# An antibody Fv against a YrhA family protein

An isoleucine on a target loop, next to an arginine and near acidic side chains, was the most distinctive residue of this site, lying where the antibody's heavy chain (HC) and light chain (LC) met. The target was a YrhA family protein from Gammaproteobacteria, possibly a single domain of it.

Target sequence: MINDLIGKIRVTANRWGEVLEPEASKVELQGFTEKFKTKFGLEVPIQYEIFLKLVNGLEFNGLIIYGTKNSDNDPDASMLDIFEMNKIFNDSLMFNRLNVIAIGEDSSGLITYDKDTKKFQYRDRIGLDRVEQFSSFDEMLSVEIEKVI

Starting Fv: VH: DVQLQESGPSLVKPSQTLSLTCSVTGDSVTSGFWSWIRKFPGNRLEYMGYVDKDGDTYYNPSLKSRISITRDTSKNQYYLDLNSVTTEDTATYYCANKDFAYWGQGTLVTVSA VL: DIVLTQSPATLSVTPGNSVSLSCRASQSRSIVIHWYQQKSHESPRLLIKYTDERLSGIPSRFRGRGRGTRFRLSINSVETEDFGMYFCQQIFLDKYTFGGGTKLEIK

Backbone model:
């Protein structure tokens, strides 16, 4: 499922002369899983790790899924890794109270992983109210990609 | 339709507490967060803070020790208290809903001896 | 904290001409912008949310665009009712900073 979704995006991006981020290397993923557990106290969701083995972060038509390292391909809109983005978001009391990990975003919402329930959520950017909940990363990604294709 | 309306004194003396009320109709003050914003002479807007659905607050750091935002769910109102005001607190004060789609008319508060 | 810089401070225009108002953010991460119009003696009126989404009832001559640190509000064929103050506002979690405003006035 993730393979097919990323494949569709890659074909579309290539038509426009854009190239998606390369996959995370084995070394990057090993360091990432250790840091993820240290920083968040949780194991990396398996399907998110599989996603990173296909593309190390995604920015497509306003949808952003954070990766293991920073990207600065666009000087006007740089993408930070998941750790730096969550550090920035945790300065907010509104975000900090939720006990979540930010996984991605679009213009109207934030995508979060709930540390208590282990579910993925789409939250409105104002107030961070939960708009939708998903039982898996693949389910979340499928819904979010459909919004931008 | 949501409607918000500010009320309170138009004149406050320096060192006193500025106290304003926002009355809400068409929605509940427990259904999101509710904001206070002010506009200074010279057209500068400053976000002051909010009270959320659980009664928790956020305050602009520039106001942190002077500001209090509270609510009364039975009256469907929320309140601004700004302590130790100076003439630099002279402004038009607005209340607004979570989405910033609905604002009160605004109330001018002058701080003058 | 994020600082929003609006330019120009004042923009004089003849009705029928088009204008573009600038809002620049001091950082590029996770910034979306609301745009407001405020006429004399009125409260701010939300025109555009989340950078480019017009609210219901807002004329199509108003268009928002931008990403990263650079955002614009375009008004095609300015009408006499459009004169007033325009503000941008960042939406970054619980931080809702406003820009300094642009006054749109008749030439």
């Amino acid at each position: 499922m993730i393979n097919d979704l990323i494949g569709k995006i890659r074909v579309t991006a290539n038509r426009w002369g854009e190239v998606l981020e390369p996959e995370a290397s084995k070394v990057e993923l090993q360091g990432f899983t250790e840091k993820f557990k240290t920083k968040f106290g949780l194991e990396v969701p398996i399907q998110y790790e599989i996603f990173l083995k296909l593309v190390n972060g995604l920015e497509f038509n306003g949808l952003i899924i954070y990766g293991t390292k920073n990207s600065d391909n666009d000087p006007d809109a740089s993408m930070l890794d998941i750790f730096e983005m969550n550090k920035i978001f945790n300065d907010s009391l509104m975000f900090n109270r939720l006990n979540v990990i930010a996984i991605g975003e679009d213009s109207s919402g934030l995508i979060t992983y709930d540390k208590d329930t282990k579910k993925f959520q789409y939250r409105d950017r104002i107030g961070l109210d939960r708009v939708e909940q998903f039982s898996s990363f693949d389910e979340m990604l499928s819904v979010e990609i459909e919004k931008v294709i | 339709d949501v409607q918000l309306q500010e009320s309170g004194p138009s004149l406050v003396k320096p060192s006193q507490t500025l106290s304003l009320t926002c009355s809400v109709t068409g929605d509940s003050v427990t259904s999101g967060f509710w904001s206070w914003i002010r506009k200074f002479p010279g057209n500068r807007l400053e976000y002051m803070g909010y009270v959320d659905k659980d009664g928790d607050t956020y305050y602009n750091p520039s106001l942190k020790s002077r500001i209090s935002i509270t609510r009364d769910t039975s009256k469907n109102q929320y309140y601004l208290d700004l302590n130790s005001v100076t003439t630099e607190d002279t402004a038009t004060y607005y209340c607004a809903n979570k989405d910033f789609a609905y604002w009160g008319q605004g109330t001018l508060v002058t701080v003058s001896a | 904290d994020i600082v929003l810089t609006q330019s120009p401070a004042t923009l004089s225009v003849t009705p029928g001409n088009s204008v573009s108002l600038s809002c620049r953010a001091s950082q590029s991460r996770s910034i979306v912008i609301h745009w407001y119009q405020q006429k004399s003696h009125e409260s701010p009126r939300l025109l555009i949310k989340y950078t480019d989404e017009r609210l219901s009832g807002i004329p199509s001559r108003f268009r928002g665009r931008g990403r990263g640190t650079r955002f614009r509000l375009s008004i095609n064929s300015v009408e006499t009712e459009d004169f007033g103050m325009y503000f941008c506002q960042q939406i970054f979690l619980d931080k809702y900073t406003f820009g300094g405003g642009t006054k749109l006035e008749i030439k």

All structures and binding outcomes here were computed, not measured. Residues are numbered sequentially along each chain, not by an antibody convention. Each trial was compared with the parent, the best design up to that point.

At the start, that isoleucine, target I126, touched HC F33, K98 and F100 and LC H34, Y50 and I91. Its neighbor, target R125, lay against the LC loops, while CDR-H2 reached target M94 and R97.

## Trial 1: LC S30N

The LC S30N variant was predicted to bind less tightly than the parent and was dropped. In CDR-L1, the serine had rested against target F89 and hydrogen-bonded to target E105 and R125. Asparagine kept the E105 bond and the backbone bond to R125, but lost the side-chain bond to R125 and the F89 contact. The longer amide probably could not reproduce the hydroxyl's geometry.

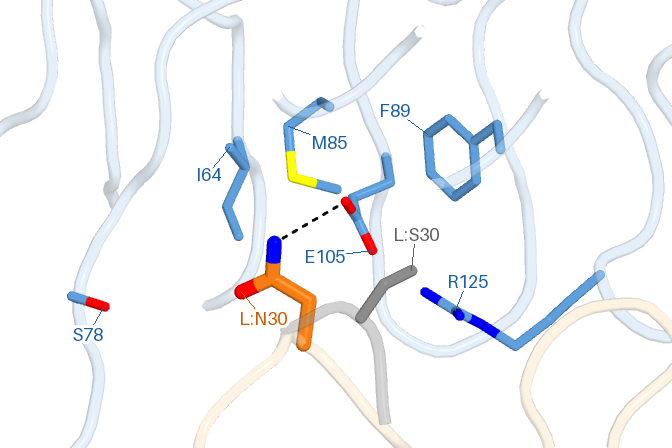
LC S30N near target F89, E105 and R125, with the old side chain gray, the new one orange and target residues blue. Each close-up shows one of several predicted models, with close polar atoms joined by dashes; the text counts only contacts that most of the models share.

## Trial 2: HC D56Y

HC D56Y read as a probable gain in affinity and became the parent. The CDR-H2 aspartate had formed a salt bridge with target R97; tyrosine gave that up but still lay against the arginine. An aromatic ring offers a broad surface to an arginine side chain, and with HC D52 also supplying a negative charge, that surface may have been worth more.

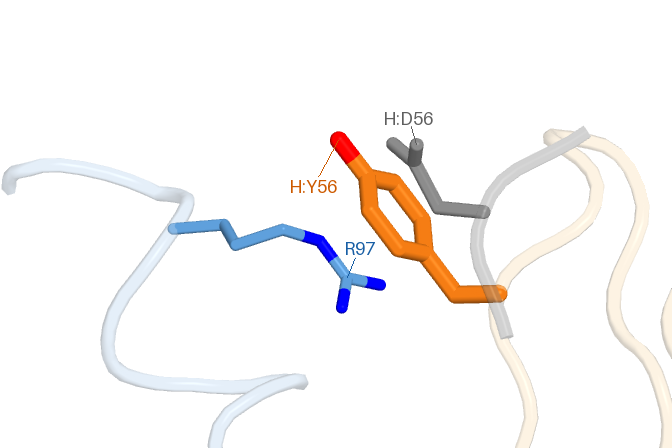
HC D56Y beside target R97.

## Trial 3: LC F92T

After LC F92T, modelled affinity was about level with the parent's, so phenylalanine stayed. Its ring, in CDR-L3, had contacted target I88 and F89, whereas threonine only grazed target R125. LC S30 lost its backbone bond to R125, and LC D94 regained contact with target S92. The ring's packing apparently contributed little, or its loss was offset.

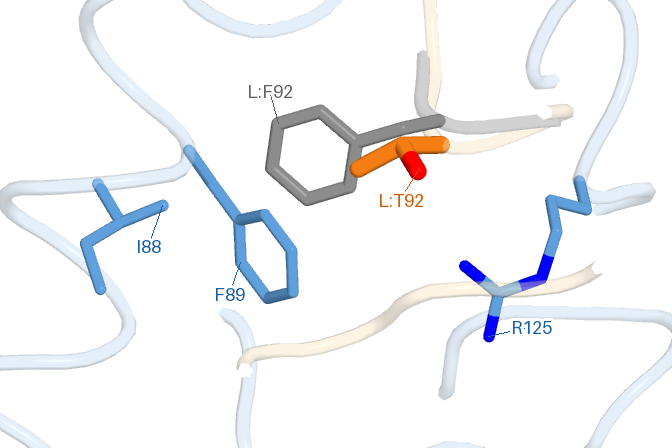
LC F92T with target I88, F89 and R125.

## Trial 4: HC F33L

With HC F33L, predicted binding was better, and the replacement was carried forward. The CDR-H1 phenylalanine had pressed against target I126 and G127; leucine merely brushed those residues and target M94. Meanwhile, LC Y96 came into contact with I126. The smaller side chain may have let the loop settle between the chains, although the contacts alone did not establish this.

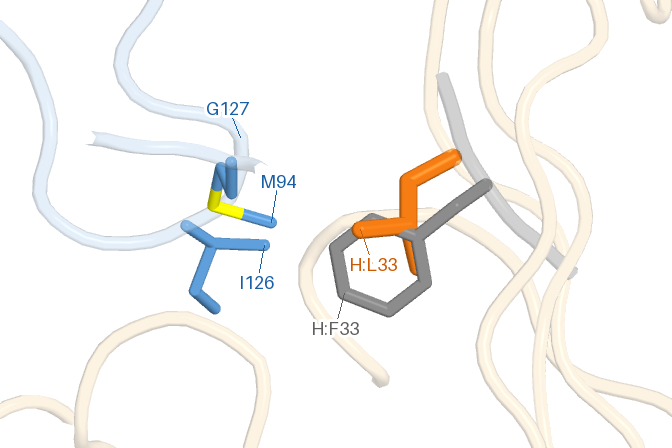
HC F33L near target M94, I126 and G127.

## Trial 5: HC G32S and LC R29I+I31T+D94E

Introducing HC G32S and LC R29I+I31T+D94E gave tighter computed binding, and all four entered the parent. In CDR-L1, LC R29 had lain against target L80 and I88; isoleucine met L80 and M85, a plausible match for this nonpolar patch. LC E94 preserved the aspartate's hydrogen bond to target S92. HC position 32 and LC position 31 had no steady target contact before or after.

Elsewhere, HC K53 gained packing against target D129, while LC Y50 lost contacts with target D124 and I126, and LC F92 loosened from I88. No single replacement could be credited.

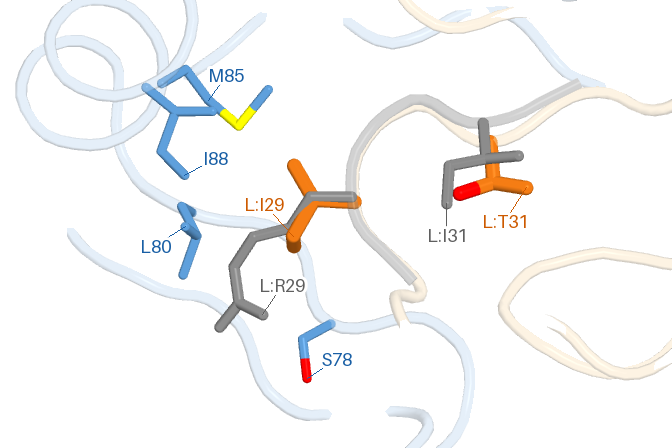
LC R29I+I31T near target S78, L80, M85 and I88.

## Trial 6: LC I29V+V32A+I91V+Y96F

Predicted binding after LC I29V+V32A+I91V+Y96F was weaker, and the parent stood. Each replacement trimmed a side chain. LC V29 lost target L80 and M85, and LC A32 kept target R125 but lost S107. In CDR-L3, V91 and F96 both still touched target I126. HC K98 and LC S30 also lost hydrogen bonds to I126 and R125, respectively. Together, the smaller residues probably left a looser fit.

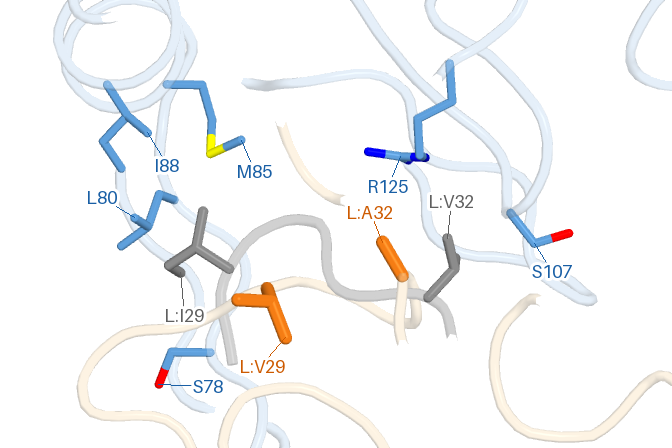
LC I29V+V32A with target L80, M85, S107 and R125.

## Trial 7: LC S28N

The LC S28N variant was expected to bind far less tightly and was discarded. The CDR-L1 serine had only skimmed target D76 and S78, while asparagine hydrogen-bonded to the S78 backbone. However, LC I29 lost target L80 and M85, and LC S30 lost target F89. Accommodating the amide may have shifted the loop off the nonpolar surface, at a cost the new bond could not repay.

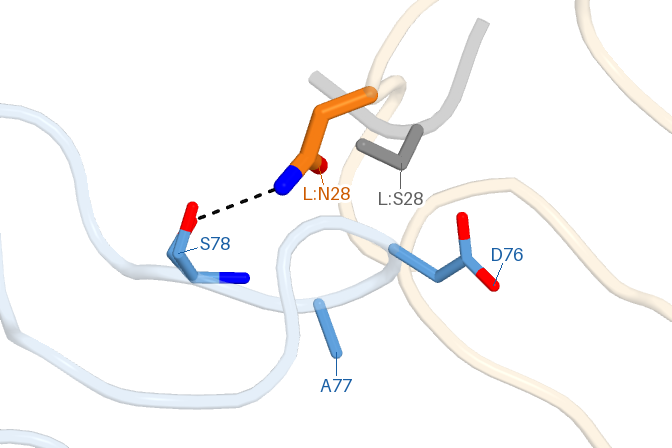
LC S28N beside target D76, A77 and S78.

## Trial 8: LC Y50V

LC Y50V registered as a probable loss in affinity, so tyrosine remained. The CDR-L2 ring had spanned target S107, S108 and R125, but valine reached only S107. It was probably too short to cover this stretch, and new contacts from LC I91 to target R125 and LC F92 to target I88 did not compensate.

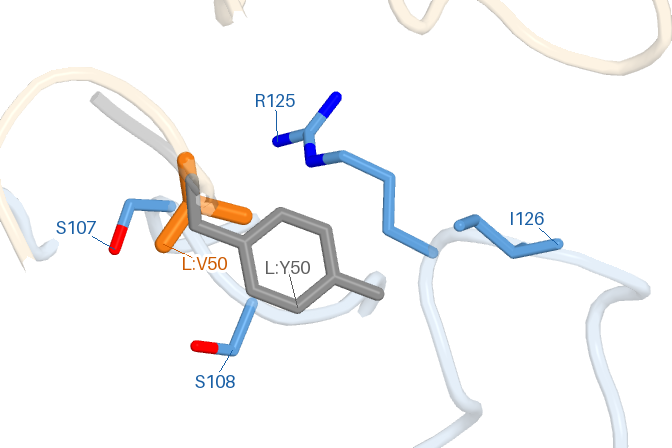
LC Y50V near target S107, S108 and R125.

## Trial 9: HC K53R and LC S30V+Y50E+Y96K

After HC K53R and LC S30V+Y50E+Y96K, modelled affinity fell, and none was kept. HC R53 retained the lysine's salt bridge to target D129 but not its packing. LC V30, lacking a hydroxyl, lost all the serine's steady contacts. LC E50 hydrogen-bonded to target S108 but gave up S107 and R125. LC K96 exchanged packing against target I126 for a bond to its backbone, and HC F100 also lost I126. The new polar contacts apparently could not offset these losses, though the blame could not be apportioned.

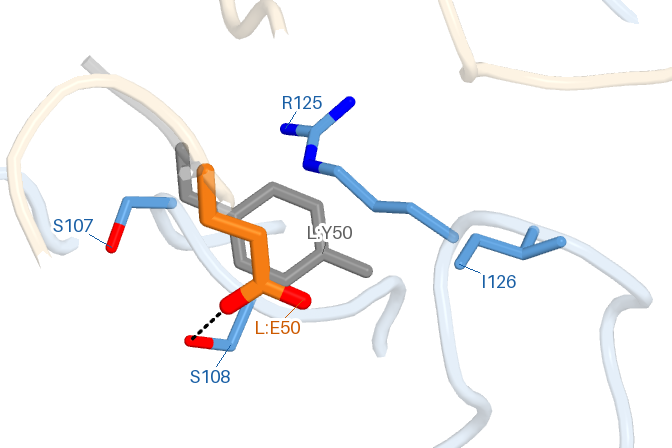
LC Y50E near target S107, S108 and R125.

## Trial 10: HC K98Y

With HC K98Y, predicted binding was poorer, and lysine was retained. From CDR-H3, it had formed salt bridges with target D124 and D129, lain along target I126 and hydrogen-bonded to that residue's backbone. Tyrosine made only glancing contact with I126. LC I91 and Y96 also lost I126, although LC Y50 regained it. A neutral ring seemed a poor substitute for a flexible positive side chain between the aspartates.

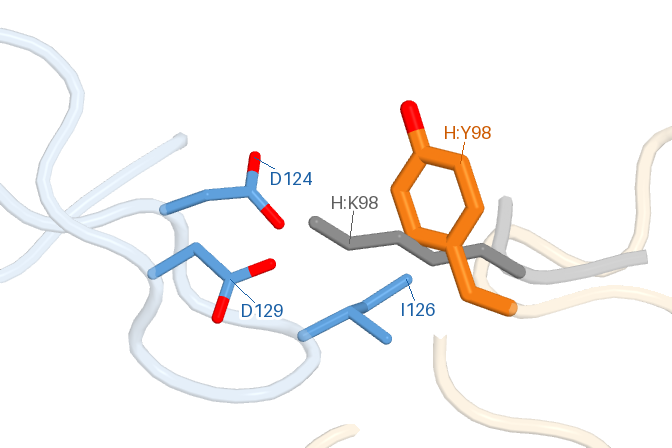
HC K98Y with target D124, I126 and D129.

## Trial 11: LC F92L

Introducing LC F92L gave far looser computed binding, and it was rejected. By now the phenylalanine only brushed target I88 and F89; leucine sat against F89 and made a backbone hydrogen bond to target R125. Yet, as in trial 7, LC I29 lost target L80 and M85, and LC S30 lost F89. Since threonine had been tolerated in an earlier parent, disturbance of CDR-L1 was a likelier cause than loss of the ring itself.

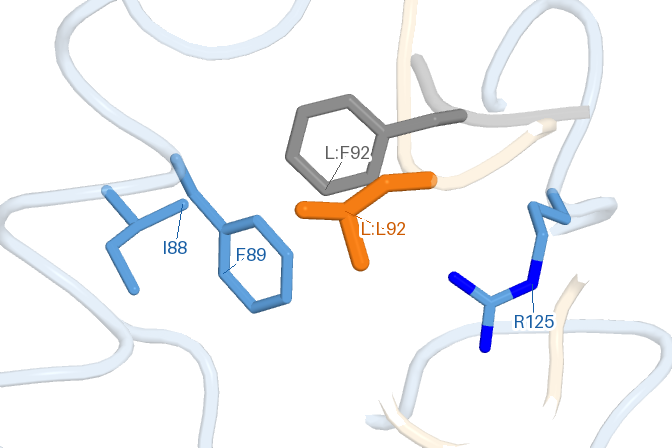
LC F92L near target I88, F89 and R125.

## Trial 12: LC I29V+Y50R+F92Y+Y96G

Predicted binding after LC I29V+Y50R+F92Y+Y96G was much weaker, leaving the parent unchanged. Unlike in trial 6, LC V29 held target L80 and M85, and it added I88. LC Y92 settled against target I88 and F89. LC R50 left target R125 but formed a salt bridge with target D124, which the similarly charged HC D99 also approached. LC G96 and HC F100 both lost target I126. Uncovering that isoleucine may have outweighed the gains, but no replacement was tested in isolation.

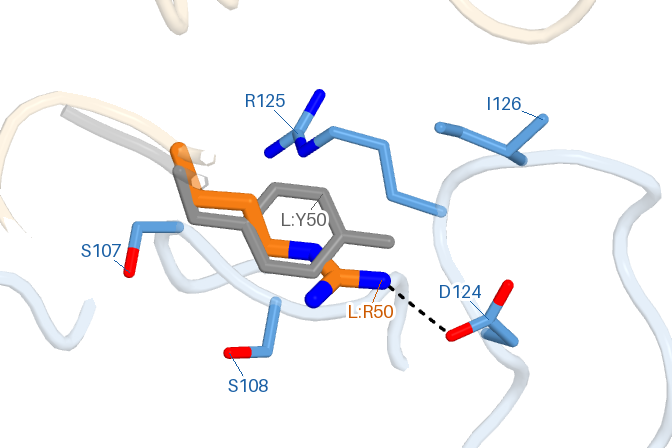
LC Y50R with target S107, S108, D124 and R125.

## Trial 13: HC S32T and LC V32A+I91V+Y96F

The variant with HC S32T and LC V32A+I91V+Y96F was predicted to bind less tightly and was set aside. HC position 32 still made no steady contact. As in trial 6, LC A32 lost target S107, LC V91 and F96 kept target I126, and HC K98 lost its bond to the I126 backbone. LC I29, though unchanged, slipped off target L80 and M85. The repeat cast suspicion on the shared LC replacements as a group.

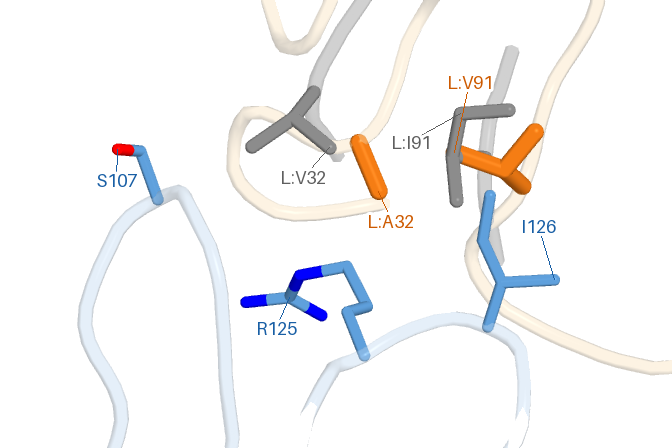
LC V32A+I91V near target S107, R125 and I126.

## Trial 14: LC S30G

LC S30G came out as a probable loss in affinity and was not adopted. Glycine kept the backbone hydrogen bond to target R125 but lost the serine's side-chain bonds to target E105 and R125 and its contact with target F89. Alongside the asparagine result, this suggested that the position needed both the hydroxyl and its compact reach.

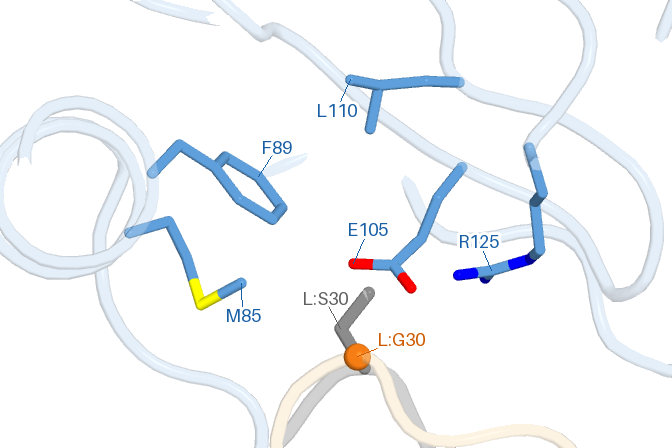
LC S30G near target F89, E105 and R125.

## The final design

The best design overall came from trial 5 and carried HC G32S+F33L+D56Y and LC R29I+I31T+D94E. It was predicted to bind far better than the start, with a confidently modelled interface.

Final Fv: VH: DVQLQESGPSLVKPSQTLSLTCSVTGDSVTSSLWSWIRKFPGNRLEYMGYVDKDGYTYYNPSLKSRISITRDTSKNQYYLDLNSVTTEDTATYYCANKDFAYWGQGTLVTVSA VL: DIVLTQSPATLSVTPGNSVSLSCRASQSISTVIHWYQQKSHESPRLLIKYTDERLSGIPSRFRGRGRGTRFRLSINSVETEDFGMYFCQQIFLEKYTFGGGTKLEIK

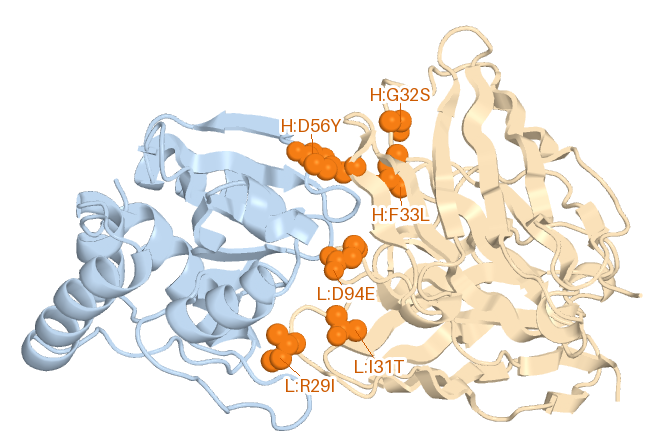
The final complex, with the target pale blue, the binder pale orange and side chains that differ from the start as orange spheres.

## What this target wanted from a binder

The predictions favored enclosing target I126 with nonpolar surfaces from HC F100 and LC I91 and Y96, with leucine preferred to phenylalanine at HC position 33. The neighboring target D124 and D129 suited positive side chains, supplied by HC K98 and K53. Around target R125, the models favored a small hydroxyl at LC position 30, which also reached target E105, and a broad ring at LC position 50.

Farther out, target R97 suited an acid and an aromatic ring, HC D52 and Y56, while target L80 and M85 accommodated the hydrophobic LC I29. LC L93 covered target F89, and LC E94 hydrogen-bonded to target S92. Framework LC R67 and R70 paired with target E59, D74 and D76, though neither was varied.

The predictions argued against replacing LC S30, removing the charge of HC K98, shortening LC Y50 or trimming several LC contact residues together. They most strongly disfavored LC S28N, LC F92L and the combination containing LC Y96G, each of which gained a polar contact while losing established nonpolar packing.